The target was the MULE transposase domain-containing protein from Sesamum.

Target sequence: MLEVSATEQYALLWDYADEIKRSNSGSTVILGTEQEGGQNMFDKFYVCLQALKLNFLNGCRPVICVDGCHLKGAYGGVLLSAVSIDPNNNFFPICYAVVMKEDKDTWDWFLTLLKMDLRVDECGPMNFISDK

Starting minibinder sequence: MRFEADRADRHAERALSALRSSDDEQVDFVGFAILVAAYQEAVARALVRGDRDPELYRRAQRLNDEFMRELRRLSRR

This is the structural model for those sequences.
């Protein structure tokens, strides 16, 4: 099976992530790779922009809904999401991660970063809701 | 030269175009990651401006609506 150029894909995403960090001070953008056959393969991307997390902390209910959404297709992938509920009862995004597979390690990775960004240990109680 | 707000919109438009043009193809993992980041950046810019620029906020809402629509399409079991 032929693979799309990993080097080109990494360069594009890496440049954009770097640009986001420059233009969105205080934001967290993490790219993760895993070695496969002697090559670094992009396998994780986490983004939590400062304005979105502050909007949640200042304006949303202290409820965080987390969920995983499996992408269809041969190359698969999973969107891990964290959203809250704004005062108008609409879902509001906090942050997302795109990972190659949904397992304990990727969930632990995502939740650790999310909790750090939201300073869960320093803030009052927050309710995490998941169907898992 | 365009301001930083327009950069996020351009990335989102490219990602959405790629996803739409490959309706029966595999989702490009990188393209999806860019779409997620572009959506978040567009919404963040609307919030940071403080004025709630209606044009930028409506663009963020449209991107969110399109993102949710594509997510539902991509996640069918």

All structures and binding outcomes described here were computational predictions, and none was measured.

Round 1 examined Ala8 to Tyr in helix 1 of the binder. Predicted binding was diminished relative to the starting design, which served as the first reference and was retained. Ala8 had made no consistent contact with the target, and the mutant could not be placed with confidence. The large ring may have crowded the interface, but no reliable structure was available to show this.

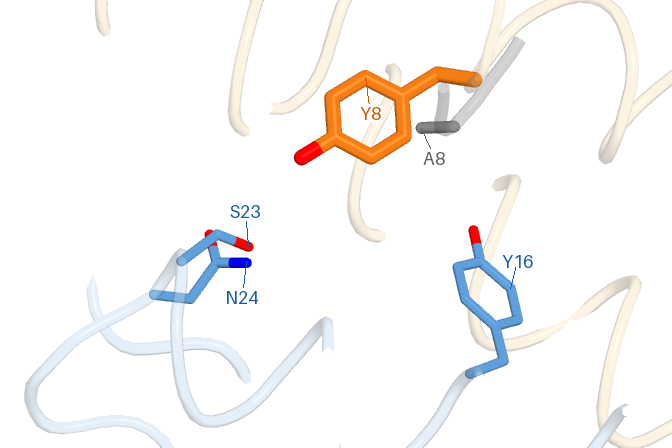
Binder Ala8 to Tyr near target Tyr16, Ser23 and Asn24, with the old side chain in gray, the new one in orange and target residues in blue. In every panel, a dashed line is a polar contact in that particular model; the text goes by what most predictions agree on, which may be fewer bonds.

In round 2, Ala33 to Val and Ala38 to Pro, both in helix 2, yielded a binder predicted to grip the target less firmly than the reference. Ala33 had rested against target Leu13, Phe45 and Val98, and the backbone of Ala38 had hydrogen-bonded to target Tyr16. The mutant's binding position was uncertain. Proline could have distorted the helix and valine could have overfilled a tight space, but the effects were not separated. Both were discarded.

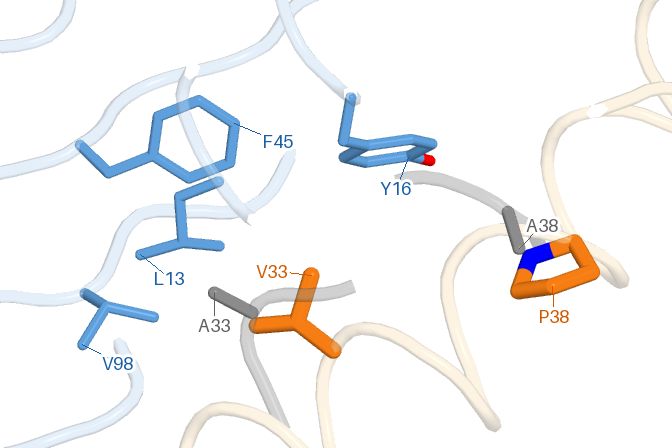
Binder Ala33 to Val and Ala38 to Pro, with target Leu13, Tyr16, Phe45 and Val98.

Once Arg76 to Glu was made in round 3, the binder was expected to hold the target more tightly. Arg76, in the loop after helix 3, had placed a positive charge near target Lys72. Glu76 only grazed that lysine, so relief of repulsion was a likelier explanation than a new salt bridge. This design became the reference.

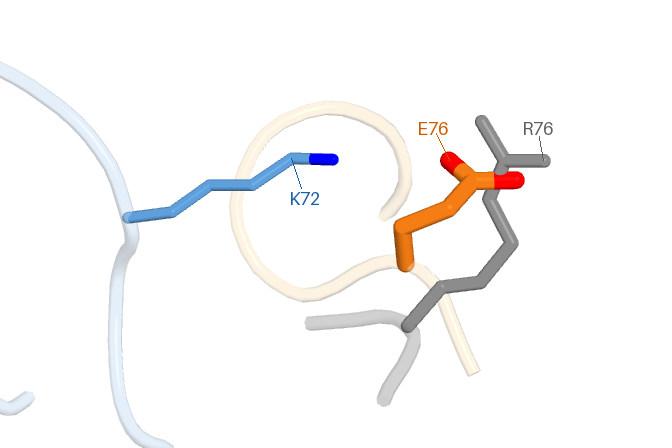
Binder Arg76 to Glu beside target Lys72.

In round 4, Leu47 to Gln in helix 2 appeared to have little effect on computed binding. Leucine had lain against target Asn55 and Phe92, whereas glutamine hydrogen-bonded to Asn55. The polar contact may have offset the lost nonpolar packing. Leu47 was kept.

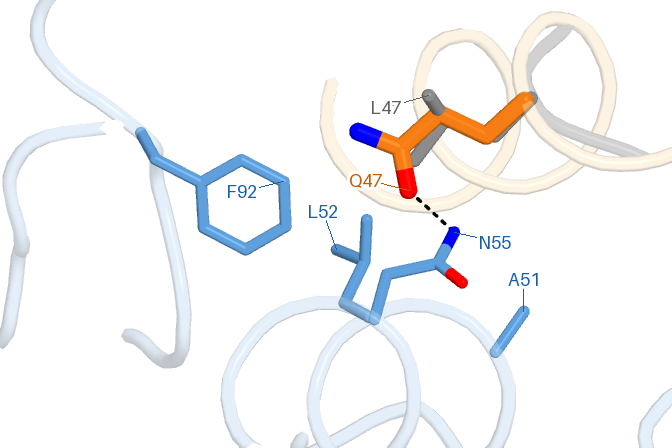
Binder Leu47 to Gln, with target Ala51, Leu52, Asn55 and Phe92.

Once Leu74 to Tyr was introduced into helix 3 in round 5, the binder was predicted to be neither appreciably tighter nor weaker. Leu74 had contacted target Leu71 and shared a backbone hydrogen bond with target Lys72, which Tyr74 merely brushed. New contacts elsewhere, including binder Gln26 with target Met41, may have compensated. The reference was unchanged.

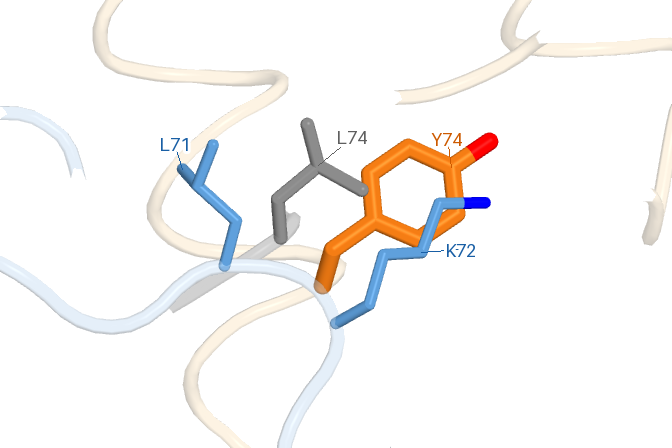
Binder Leu74 to Tyr, with target Leu71 and Lys72.

In round 6, predicted affinity following Leu74 to Ile, at the same helix 3 site, decreased sharply. Isoleucine gave up the same contacts with target Leu71 and Lys72 as tyrosine had, so their loss alone could not explain the result. Here, however, contacts were also lost in binder helices 1 and 2 with none gained. Isoleucine branches next to the backbone, unlike leucine or tyrosine, and may have fitted the helix end poorly. Leu74 was retained.

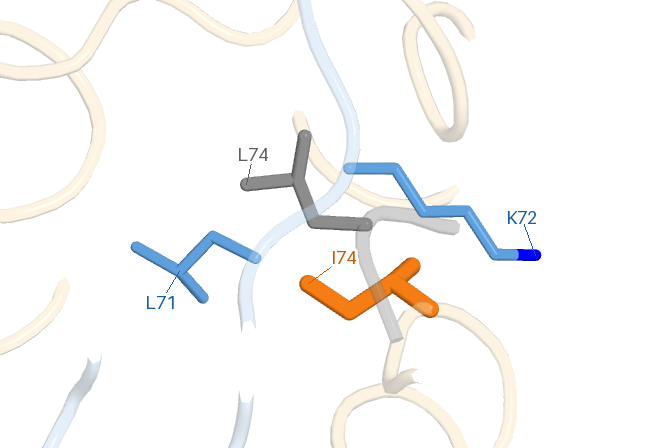
Binder Leu74 to Ile, with target Leu71 and Lys72.

Round 7 examined His11 to Tyr in helix 1, which enhanced predicted binding. Both side chains lay against target Asp15, Tyr16 and Glu19, and the larger ring plausibly covered this face of the target helix better. Nearby, binder Ala8 gained contact with target Tyr16, and binder Arg14 with target Leu12. The mutation was carried forward.

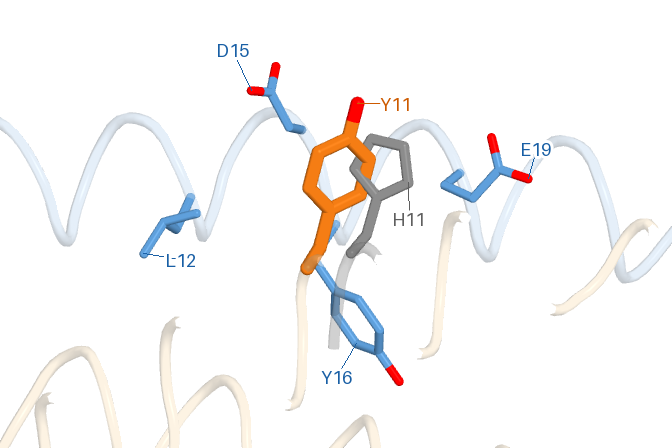
Binder His11 to Tyr, with target Leu12, Asp15, Tyr16 and Glu19.

In round 8, Glu41 to Ser in helix 2 yielded a binder modelled to grip far less firmly than the reference. Glu41 had reached target Ile20 and Leu49, while serine made only marginal contact with target Tyr16 and Leu49. The short side chain probably left a gap and could not easily reach the polar groups to which glutamate had hydrogen-bonded in the starting design, those of target Tyr16, Ser23 and Asn24. The mutation was rejected.

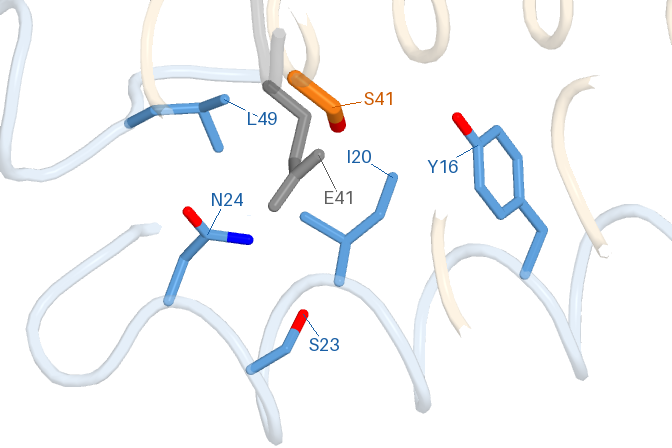
Binder Glu41 to Ser, with target Tyr16, Ile20, Ser23, Asn24 and Leu49.

With Phe32 to Leu made in helix 2 in round 9, a tighter hold on the target was predicted. Leucine preserved the contacts of phenylalanine with target Leu71 and Leu79 and added target Val98, suggesting that a smaller aliphatic group settled better into this hydrophobic patch. Binder Arg7 also gained contact with target Tyr16 and a hydrogen bond to target Ser23. This design became the reference.

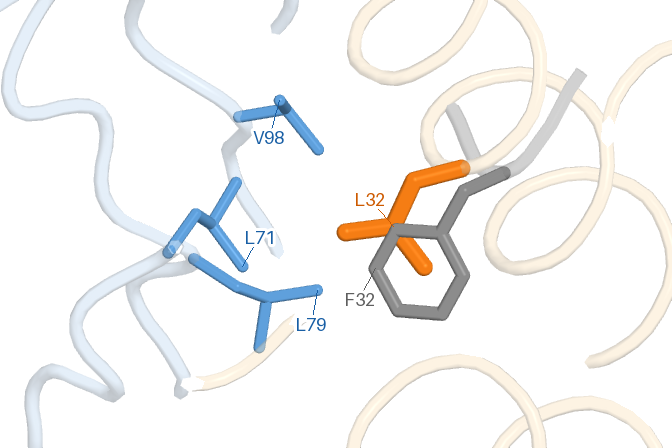
Binder Phe32 to Leu, with target Leu71, Leu79 and Val98.

In round 10, Val30 to Ile and Gln40 to Leu, both in helix 2, appeared to improve computed binding. Ile30 met the same target residues as valine, namely Gln9, Tyr10, Leu13 and Phe42. Leu40 kept glutamine's contacts with target Leu49, Leu52 and Tyr96, exchanged target Val47 for Pro93, and gave up hydrogen bonds to the backbone of target Leu49 and Ile94. Added hydrophobic surface may have outweighed those bonds, although neither mutation could be credited alone. Both were carried forward.

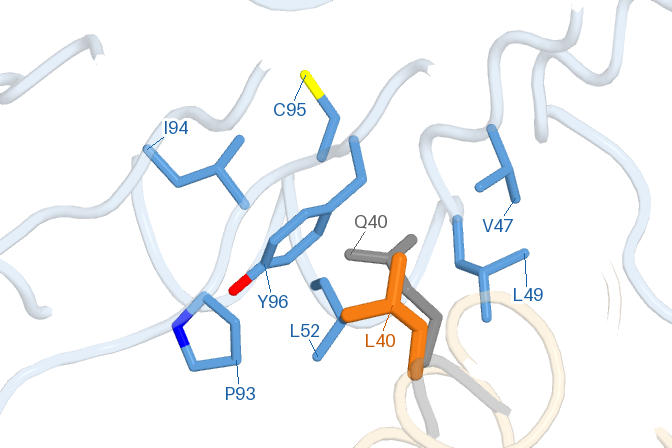
Binder Gln40 to Leu, with target Val47, Leu49, Leu52, Pro93, Ile94, Cys95 and Tyr96.

After Phe3 to Tyr was introduced in round 11, the binder was predicted to be about as tight as before. Neither residue, in the N-terminal loop, engaged the target consistently, so the added hydroxyl presumably found no partner there. The reference stood.

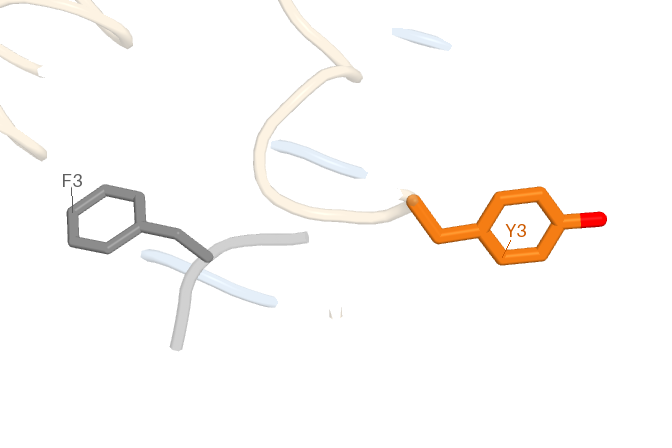
Binder Phe3 to Tyr, with the old binder overlaid on the new pose and no target residue close enough to draw.

In round 12, computed affinity following Leu47 to Thr in helix 2 was maintained. Threonine still touched target Asn55 but no longer reached target Phe92. Together with the glutamine result, this suggested that the Phe92 contact was dispensable. Leu47 remained.

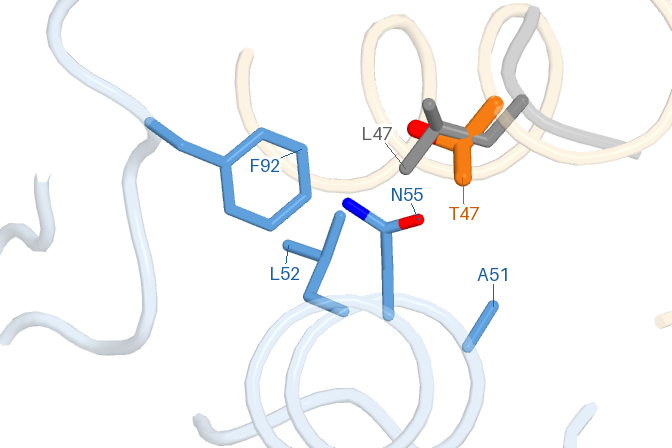
Binder Leu47 to Thr, with target Ala51, Leu52, Asn55 and Phe92.

Round 13 examined Gln26 to Glu in helix 2, which left predicted binding essentially unaffected. Glutamate preserved the packing against target Met41 and Phe42 and the hydrogen bond to the Phe42 backbone, and also reached target Ala6 and Met100. Losses elsewhere, such as binder Phe29 with target Tyr75 and Val98, may have cancelled any gain. The mutation was not adopted.

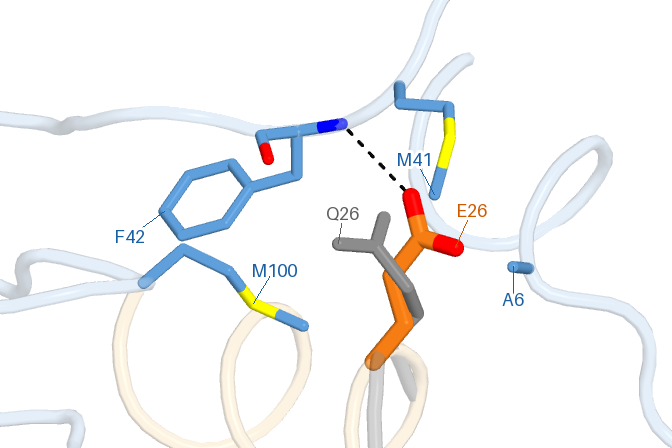
Binder Gln26 to Glu, with target Ala6, Met41, Phe42 and Met100.

In round 14, Ile34 to Met in helix 2 yielded a binder expected to grip about as firmly as the reference. Methionine retained contact with target Leu12 and Leu13 but lost target Tyr16, while binder Leu32 regained contact with target Leu79 and Val98. Either hydrophobic side chain seemed adequate, and Ile34 was kept.

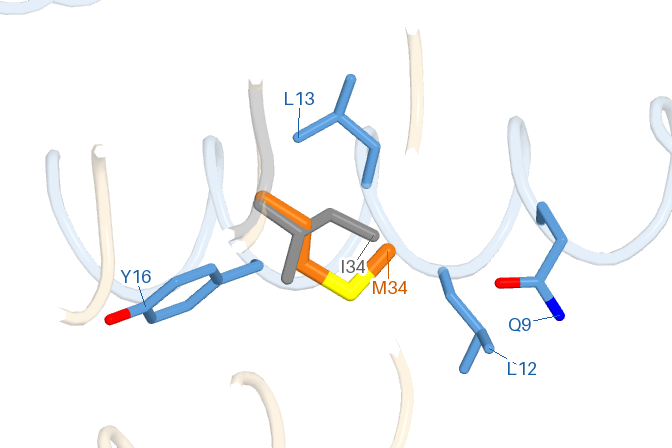
Binder Ile34 to Met, with target Gln9, Leu12, Leu13 and Tyr16.

Once Arg14 to His was made in helix 1 in round 15, the predicted hold on the target stayed about the same. Both residues leaned on target Leu12, a contact that presumably needed no positive charge. The reference was unchanged.

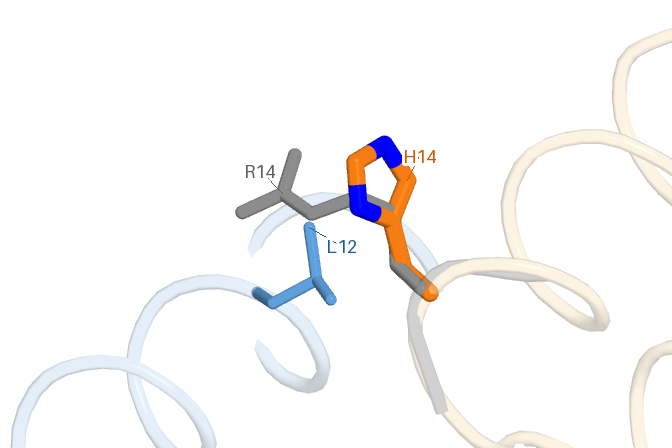
Binder Arg14 to His beside target Leu12.

In round 16, Arg7 to His in helix 1 appeared to make little difference to modelled binding. Histidine stayed against target Tyr16 and Glu19 but lost arginine's salt bridge with Glu19 and its hydrogen bond to target Ser23. Binder Glu41 gained hydrogen bonds to target Ser23 and Asn24, possibly making up the deficit. Arg7 was retained.

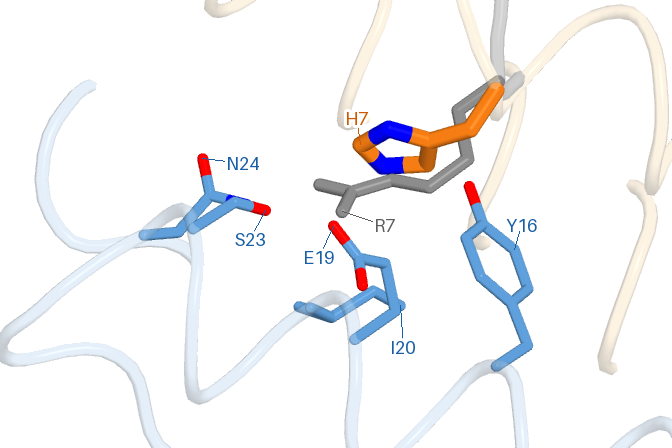
Binder Arg7 to His, with target Tyr16, Glu19, Ile20, Ser23 and Asn24.

With Ser21 to Thr in helix 1 and Val48 to Leu in helix 2 introduced in round 17, the binder became neither tighter nor weaker by prediction. Thr21, like serine, scarcely reached target Val4. Leu48 made fuller contact with target Ala51 than valine had, but binder Ala44 lost contact with target Leu52. These apparently peripheral mutations were not adopted.

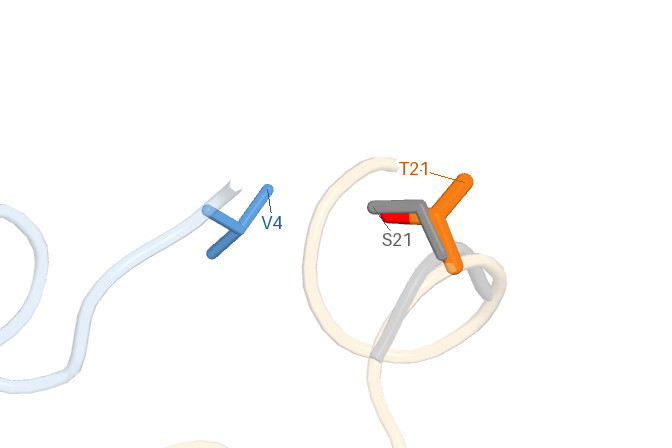
Binder Ser21 to Thr beside target Val4.

The best design overall was that of round 10, carrying His11 to Tyr, Val30 to Ile, Phe32 to Leu, Gln40 to Leu and Arg76 to Glu. Its interface was modelled with confidence, and its predicted binding was far better than that of the starting design.

Final sequence: MRFEADRADRYAERALSALRSSDDEQVDFIGLAILVAAYLEAVARALVRGDRDPELYRRAQRLNDEFMRELRRLSER

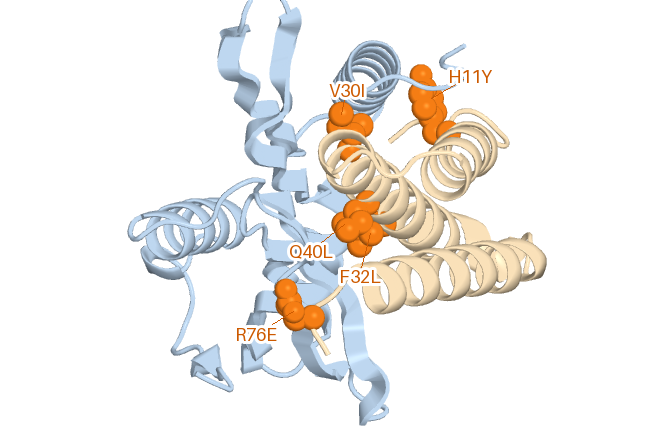
The final complex, with the target in pale blue, the binder in pale orange and side chains differing from the start as orange spheres.

Overall, the predictions favored an interface carried by a largely hydrophobic face of binder helix 2. Phe29 and Leu32 met target Leu71, Ile30 and Ile34 met target Leu13, and Leu40 lay among target Leu49, Leu52, Pro93 and Tyr96. Leucine was preferred to phenylalanine at binder position 32, while Ile30 and Leu40 were supported only as a pair. Small alanines at binder positions 33, 37 and 38 sat close to target Phe45 or Tyr16. Around this core, the predictions favored tyrosine at binder position 11 against target Tyr16 and Glu19, the reach of glutamate at 41, and an acidic rather than a basic residue at 76 near target Lys72.

Binder positions 3, 7, 14, 21, 26, 34, 47 and 48 tolerated the substitutions tried, with no predicted gain. The predictions argued most strongly against shortening binder Glu41 to serine or placing isoleucine at 74, and also disfavored tyrosine at 8 and the combination of valine at 33 with proline at 38.